# Antibody Fv variants against a Pandoraea WGR domain-containing protein

The target is a WGR domain-containing protein from Pandoraea, or possibly one domain of it.

Target sequence: MKYTKYQDLHYHVSAVQRDNARWDAFYEILQPCDTGLKKVRTYQVQTAYGFESRHTALDDAERNARADIEEGIVRFH

Starting Fv, with VH and VL each numbered sequentially: VH: QVQLVQSGAEVKKPGASVKVSCKAFGYTLLDYDIHWVRQAPGQGLEWVGWILTAFDITRYAQKFQGRVTMTRDTSISTAYMELSRLRSDDTAVYYCARAGDDRDTIYYDYWGQGTMVTVSS VL: DIQMTQSPSSVSASVGDRVTIACQASQSVSSLLNWYQQRPGKAPQLLIYKASTLHSGVPSRFSGSGSGTDFTLTINSLQPEDFATYYCQQLDKQPLTFGGGTKLEIK

Predicted structure:
Amino acid sequence: MKYTKYQDLHYHVSAVQRDNARWDAFYEILQPCDTGLKKVRTYQVQTAYGFESRHTALDDAERNARADIEEGIVRFH
Amino acid sequence: QVQLVQSGAEVKKPGASVKVSCKAFGYTLLDYDIHWVRQAPGQGLEWVGWILTAFDITRYAQKFQGRVTMTRDTSISTAYMELSRLRSDDTAVYYCARAGDDRDTIYYDYWGQGTMVTVSS
Amino acid sequence: DIQMTQSPSSVSASVGDRVTIACQASQSVSSLLNWYQQRPGKAPQLLIYKASTLHSGVPSRFSGSGSGTDFTLTINSLQPEDFATYYCQQLDKQPLTFGGGTKLEIK
Repeated sequence: MKYTKYQDLHYHVSAVQRDNARWDAFYEILQPCDTGLKKVRTYQVQTAYGFESRHTALDDAERNARADIEEGIVRFH
Repeated sequence: QVQLVQSGAEVKKPGASVKVSCKAFGYTLLDYDIHWVRQAPGQGLEWVGWILTAFDITRYAQKFQGRVTMTRDTSISTAYMELSRLRSDDTAVYYCARAGDDRDTIYYDYWGQGTMVTVSS
Repeated sequence: DIQMTQSPSSVSASVGDRVTIACQASQSVSSLLNWYQQRPGKAPQLLIYKASTLHSGVPSRFSGSGSGTDFTLTINSLQPEDFATYYCQQLDKQPLTFGGGTKLEIK
């Protein structure tokens, strides 16, 4: 899956199915650098129960990645 | 052009291990996940598992748990599947497949050519 | 595990015929079903995903329908290159199981 540009950073989202058929969601945030993109954070979206579908998991990971970028918590590293 | 090129055929004895490689061309390996599927001679397709290449997270079919390991090496754009403690019913063609980009589902838009693994005494 | 049952296991047909292949899941997979074509000695190729979405470059004579447990692949006006084995695959719950295949042979 391609990295998505958002503001001055990039993010990538992924999902993986649990044993109970629900989904875990992941995202990473990347910063432009001289050689391309540098990974600055990798997160698993916290959910005890898991997401109902792959689509829902990816949407939630995307929302969290965008929120982290908007709040600026990743720009100083 | 997107292409997946797999390593050559292998002949192994029962109890041995095999490691099949899958080299990606024409795209960045970490941008797409890799699934592994096998096909015994004259039989249908069987899903083995997958690797989320960007996150190095794996999921395997339960029948292969403890015997299969899927990895990737981004420096040479290559995914791997290793199957250990081989037995005769592991004889099959092993395919790698790239998962396409759709939020609703998974689909395999590109496949490797297959690697025949023969397990015989 | 979700079992996928394809029928028929083989079918003989002529160029120009219409063929329908069925795939039945042991439990609902919603619309998370793909169809693949495999020619002898070749890797499978994607035809249809999400039950009815035609993959880029696949001829319009192929179509898919169904949801839940019952799915069909239809090939209108068979061409010589369509004689192959066809597989369905469910993508709802791991392991991501395939049907047993349907071999389409020339009559």

All structures and effects on binding described here are computational predictions, not measurements.

## CDR-H1 and CDR-H3

Round 1 makes the substitution VH Y32D, at a CDR-H1 tyrosine with no consistent target contact. Under Y32D, predicted affinity goes up, and the variant becomes the running best. The aspartate only grazes target H12, while VH I57 gains packing on target V16 and VH F55 loses it on target S14. These small shifts do not clearly explain the gain.

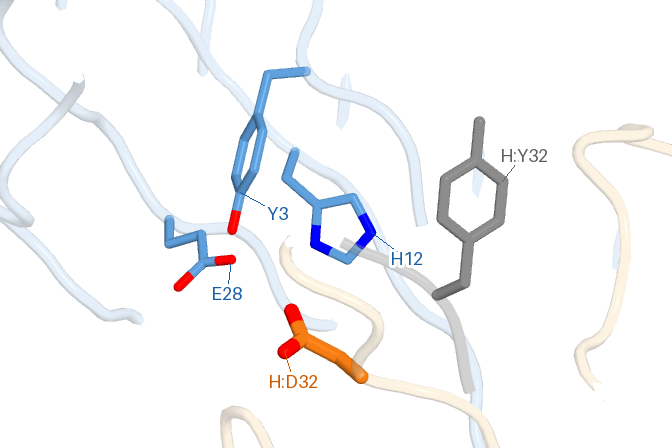
VH Y32D near target Y3, H12 and E28, with the old binder overlaid on the new pose (old side chain gray, new orange, target blue). Throughout, dashed lines are the polar contacts of just the one model drawn; the text counts only contacts that most of the models share.

Round 2 tries VH R103E in CDR-H3. The arginine lies against helical target residues H55 and L58, shares a backbone hydrogen bond with H55, and forms salt bridges with D59 and E62. Looking at R103E, the computed verdict is strongly unfavorable. No reliable pose emerges, plausibly because a negative charge now faces an acidic patch.

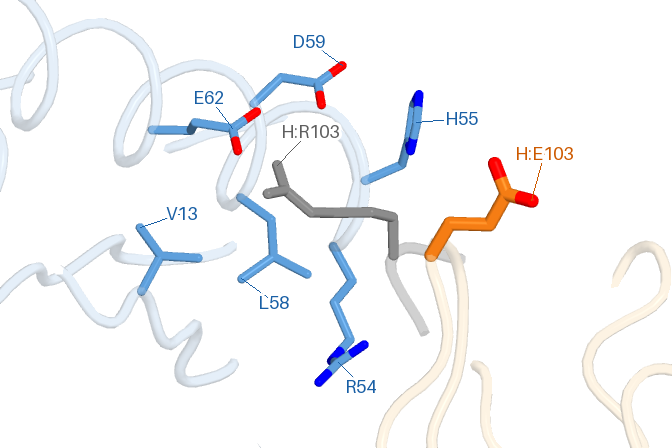
VH R103E with target R54, H55, L58, D59 and E62.

Round 3 tests VH D101W, replacing an aspartate that rests against target K2. This variant shows a large predicted loss in affinity. Its placement on the target is uncertain; the indole may be too bulky, and it removes a charge that could complement the lysine.

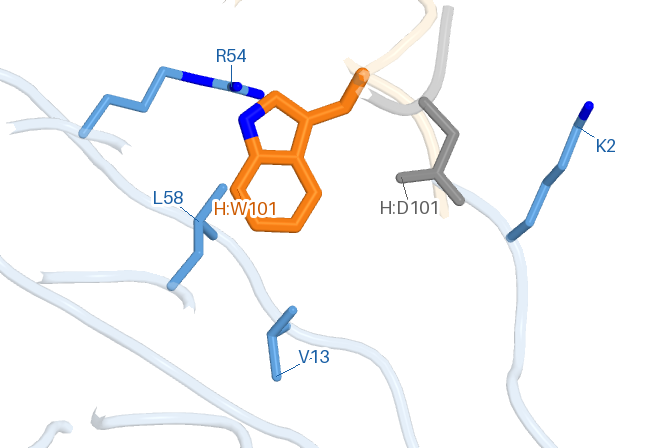
VH D101W overlaid on the earlier pose, with target K2, V13, R54 and L58.

## CDR-L3 and the VH loops

Round 4 introduces VL D92L in CDR-L3, where the aspartate's backbone hydrogen-bonds to target Q17. With D92L, the binder is expected to rank alongside the running best, which stays unchanged. Leucine keeps the same bond, suggesting that this contact depends little on the side chain.

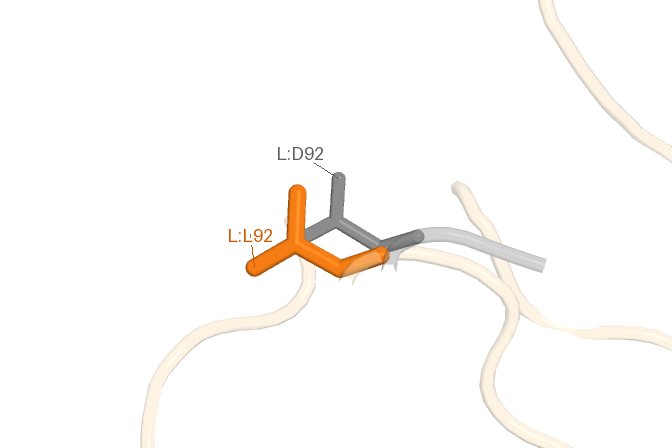
VL D92L, with no target residue near enough to draw.

Round 5 tries VH D104Y, at an aspartate that both hydrogen-bonds to and leans on target H55. For D104Y, the model expects binding to hold, and the substitution is not kept. Tyrosine retains the packing without the hydrogen bond, while the VH R103 backbone trades its bond to target H55 for one to R54. Ring contact with the histidine may compensate.

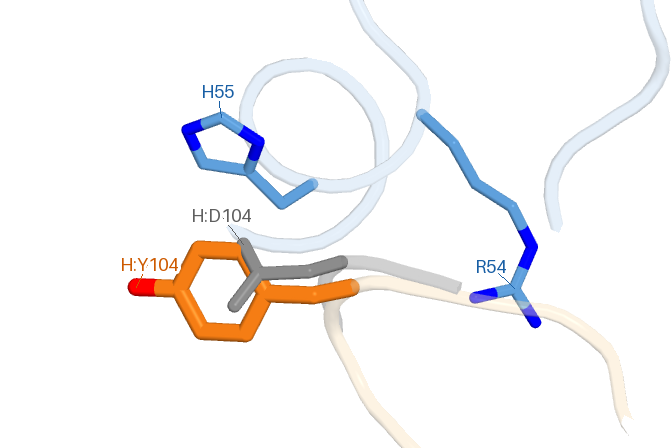
VH D104Y beside target R54 and H55.

Round 6 tests VH A99W, at a CDR-H3 alanine with no persistent target contact. In the prediction, A99W appears to compromise binding severely. The complex has no dependable pose. A large ring at the base of the loop may crowd its neighbors or distort the loop.

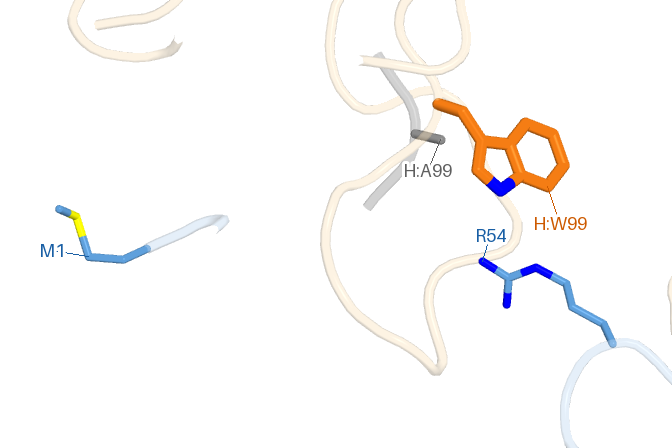
VH A99W with target M1 and R54.

Round 7 makes VH D104T, again replacing the aspartate bonded to and packed against target H55. Under D104T, modelled affinity goes down. Threonine only brushes target R54 and H55, and VH R103 loses its packing on H55. Since tyrosine is tolerated, reaching the histidine seems to matter more than hydrogen-bonding to it.

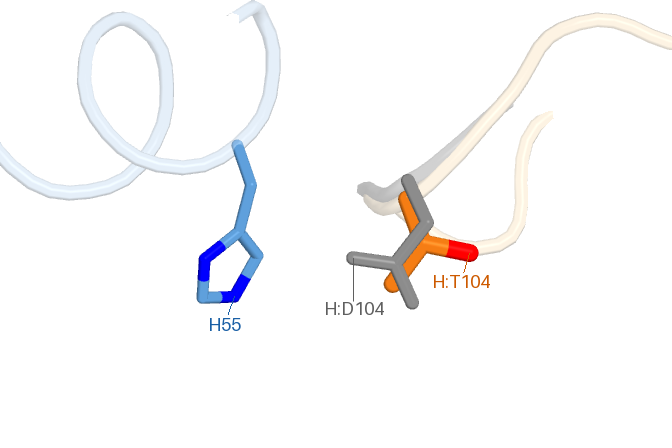
VH D104T beside target H55.

Round 8 tries VH R103D, exchanging the arginine that pairs with target D59 and E62. The predicted verdict on R103D is strongly unfavorable. The model cannot place this variant with confidence. As with glutamate, lost salt bridges and charge repulsion are likely causes.

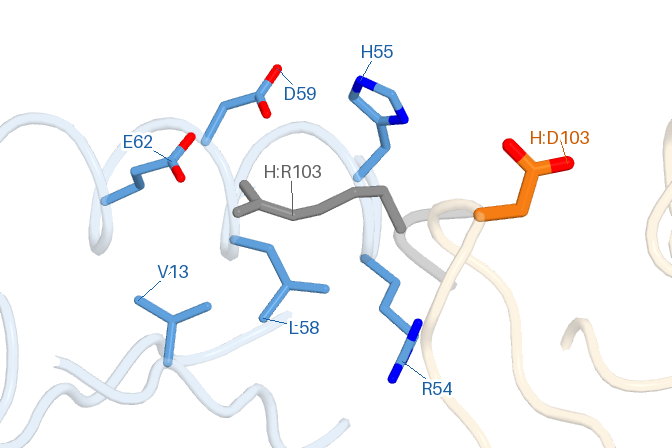
VH R103D overlaid on the earlier pose, with target H55, L58, D59 and E62.

Round 9 introduces VH Y27H, at a CDR-H1 tyrosine that does not steadily engage the target. The variant shows essentially no change in computed affinity and is not carried forward. Histidine makes no lasting contact either, which may explain the tolerance, although the VH R103 backbone gains a hydrogen bond to target R54.

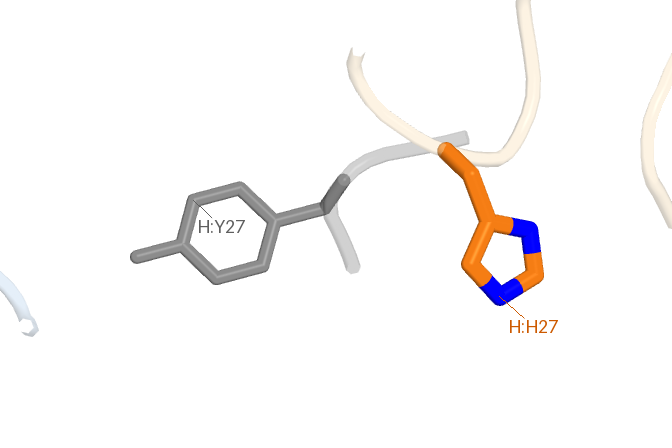
VH Y27H, with no target residue within drawing distance.

Round 10 tests VH R103M, at the arginine spanning target H55, L58, D59 and E62. With R103M, the binder is predicted to rank far below the running best. No trustworthy pose results. Methionine is long and flexible but uncharged, so hydrophobic reach alone seems insufficient on this helix.

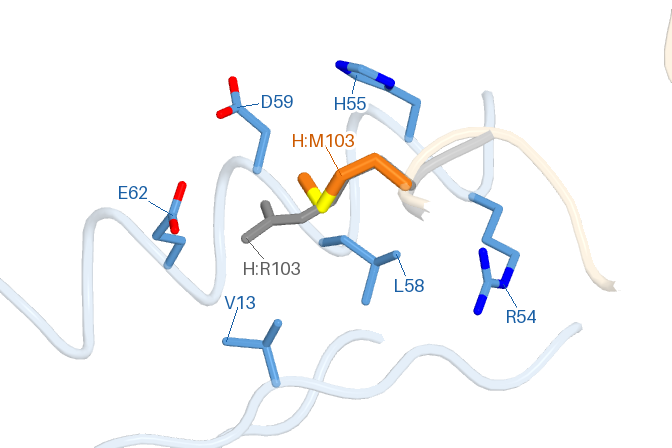
VH R103M with target R54, H55, L58, D59 and E62.

## Target Q17 and the helix

Round 11 makes VL L96Y, at a CDR-L3 leucine lacking any stable target contact. For L96Y, the model expects binding to rise, and it joins VH Y32D in the running best. Tyrosine packs against and hydrogen-bonds to target Q17, probably because it reaches farther and carries a hydroxyl suited to an amide. The VH D31 backbone also gains a bond to target H12, and VH L52 meets target F26.

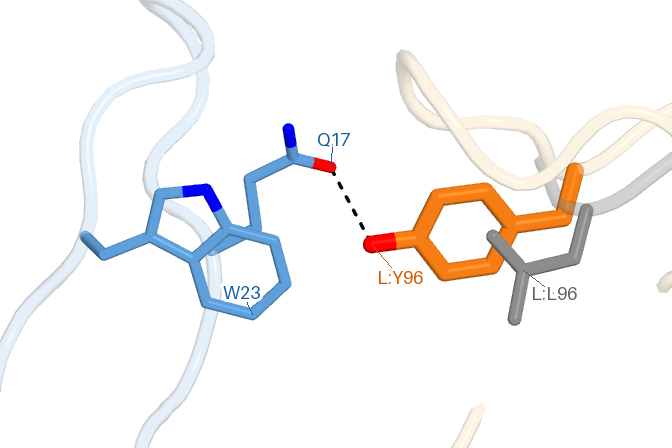
VL L96Y beside target Q17 and W23.

Round 12 tries VH R103S. Here the arginine hydrogen-bonds to the target L58 backbone in addition to its other helix contacts. As modelled, R103S appears to compromise binding. Serine offers only a hydrogen bond to target H55, and the missing packing and salt bridges seem to outweigh new contacts of VH D31 with target K2 and VH L52 with target V16.

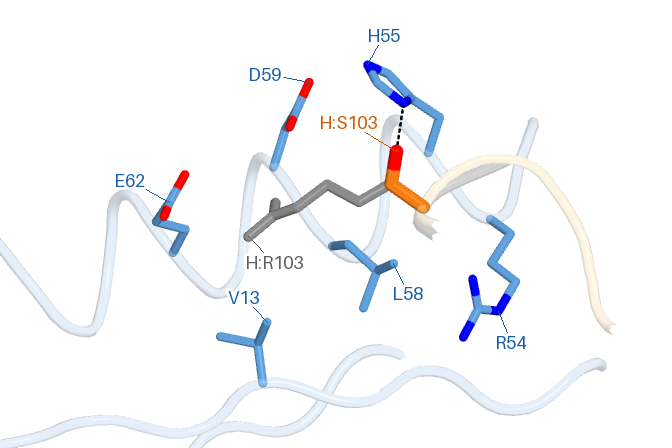
VH R103S with target R54, H55, L58, D59 and E62.

Round 13 tests VL Q94L, at a glutamine that sits against target Q17 and bonds to it through its own backbone. Under Q94L, predicted affinity goes up, and the substitution enters the running best. Leucine preserves these contacts. VH W50 adds packing on target A15 and W23, and VH L52 on target V16, while VH D31 loses its bond to target H12. The benefit may be indirect, through closer seating on the strands.

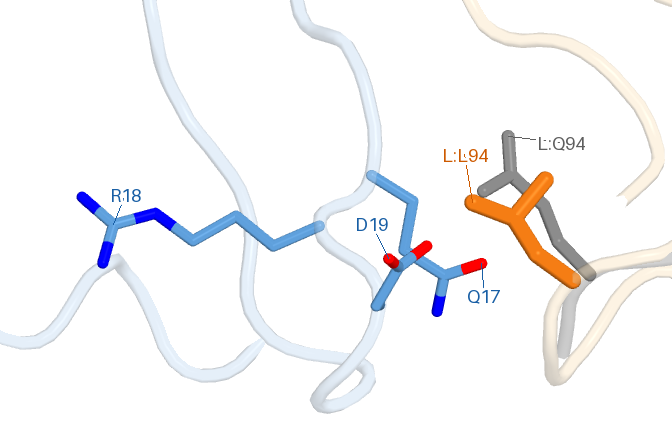
VL Q94L with target Q17, R18 and D19.

Round 14 applies VH R103D to the updated running best, whose arginine still bridges to target D59 and E62. Looking at R103D here, the computed verdict is unfavorable. Aspartate keeps the backbone bond with target H55 and packing on H55 and L58, but sits near the like-charged D59, which probably repels it. VH T105 and I106 lose hold of target R54, and VH W50 of target A15. The drop is milder than in round 8, perhaps because the VL substitutions help maintain the pose.

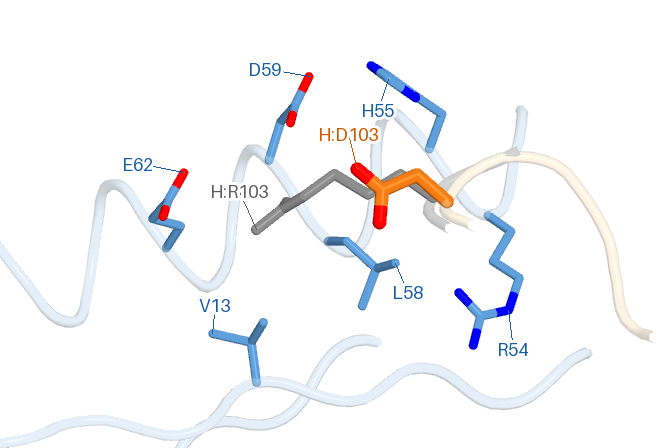
VH R103D with target V13, R54, H55, L58, D59 and E62.

## CDR-H2 and CDR-L3 on the strands

Round 15 introduces VH A54V in CDR-H2, where the alanine backbone hydrogen-bonds to target K39. The variant shows a predicted loss in affinity. Valine loses that bond and only skims target E28 and K39. VH F55 gives up packing on target S14 and Y27, and VH W50 on target W23, suggesting that the branched side chain displaces the loop.

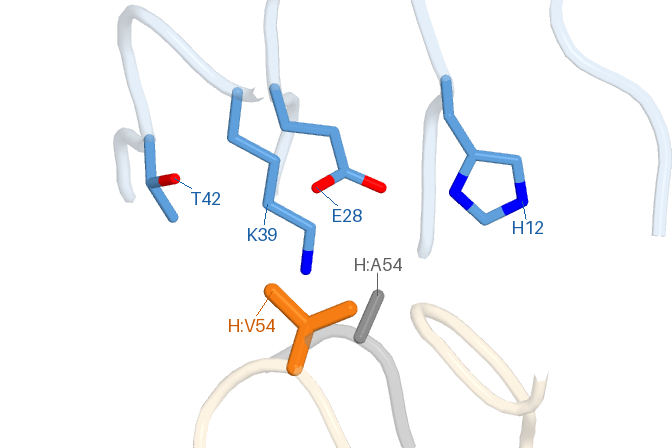
VH A54V with target H12, E28, K39 and T42.

Round 16 tries VH W50F, at a tryptophan covering target A15, V16 and W23. With W50F, the binder is expected to rank below the running best. Phenylalanine reaches only target V16, so the smaller ring probably cannot span the patch. VH A54 also loses its bond to target K39, while VH D101 gains contact with target M1.

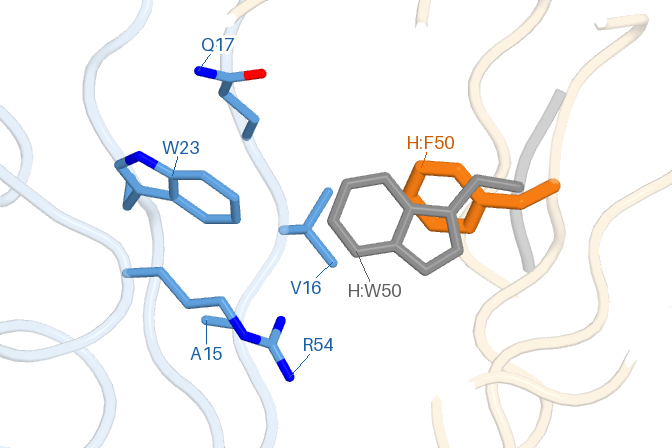
VH W50F with target A15, V16, Q17 and W23.

Round 17 tests VL Y96I, replacing the tyrosine that packs against and hydrogen-bonds to target Q17. For Y96I, the model expects binding to fall sharply. Isoleucine, like the original leucine, makes no sustained contact, suggesting that these aliphatic side chains lack the necessary reach and polarity. VH W50, A54 and F55 lose contact with target A15, K39 and E28, respectively. New packing by VH D104 on target H55 and VL L91 on target W23 does not compensate.

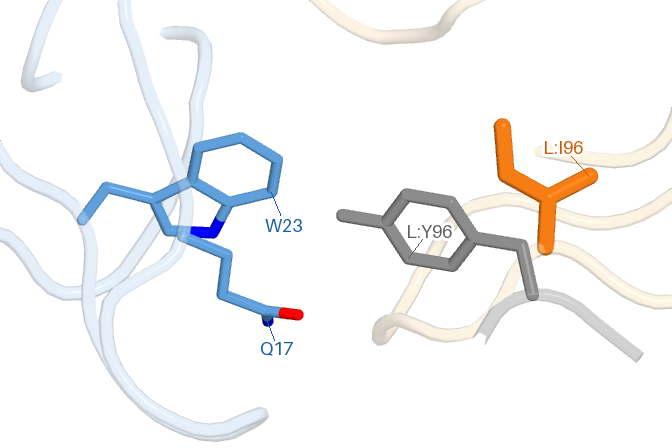
VL Y96I beside target Q17 and W23.

## The whole interface

The best design in the series is VH Y32D + VL Q94L + VL L96Y. It is predicted to bind far better than the start, with moderate confidence in the modelled interface.

Final Fv: VH: QVQLVQSGAEVKKPGASVKVSCKAFGYTLLDDDIHWVRQAPGQGLEWVGWILTAFDITRYAQKFQGRVTMTRDTSISTAYMELSRLRSDDTAVYYCARAGDDRDTIYYDYWGQGTMVTVSS VL: DIQMTQSPSSVSASVGDRVTIACQASQSVSSLLNWYQQRPGKAPQLLIYKASTLHSGVPSRFSGSGSGTDFTLTINSLQPEDFATYYCQQLDKLPYTFGGGTKLEIK

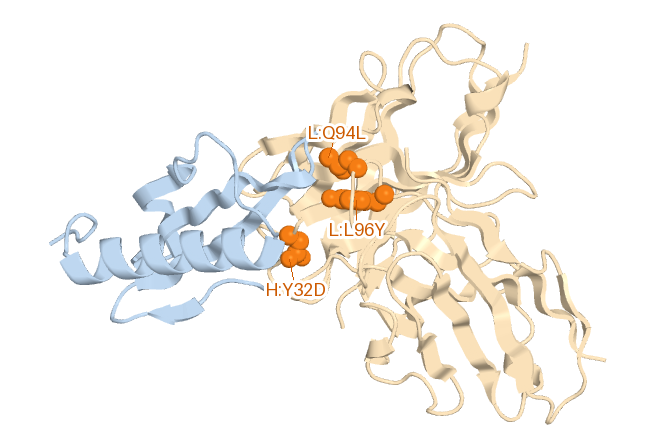
The final complex, with the target pale blue, the binder pale orange, and side chains that differ from the start as orange spheres.

At the target helix, the predictions favor arginine at VH 103, combining packing on target H55 and L58 with a positive charge for D59 and E62. Glutamate, aspartate, methionine and serine all fare worse. VH 104 accepts aspartate or tyrosine against target H55, whereas threonine is disfavored.

On the target strands, they favor broad hydrophobic coverage. Tryptophan outranks phenylalanine at VH 50, and alanine outranks valine at VH 54. VH L52, F55 and I57 cover the surface around target V16 and F26, though these positions are untested. Around target Q17, the preferences are tyrosine at VL 96, with its ring and hydroxyl, and leucine at VL 94, while VL 92 takes aspartate or leucine. Aspartate is preferred to tyrosine at VH 32 for unclear reasons.

The largest predicted penalties, and so the changes most worth avoiding, come from replacing VH R103, putting tryptophan at VH 99 or 101, and exchanging VL Y96 for isoleucine.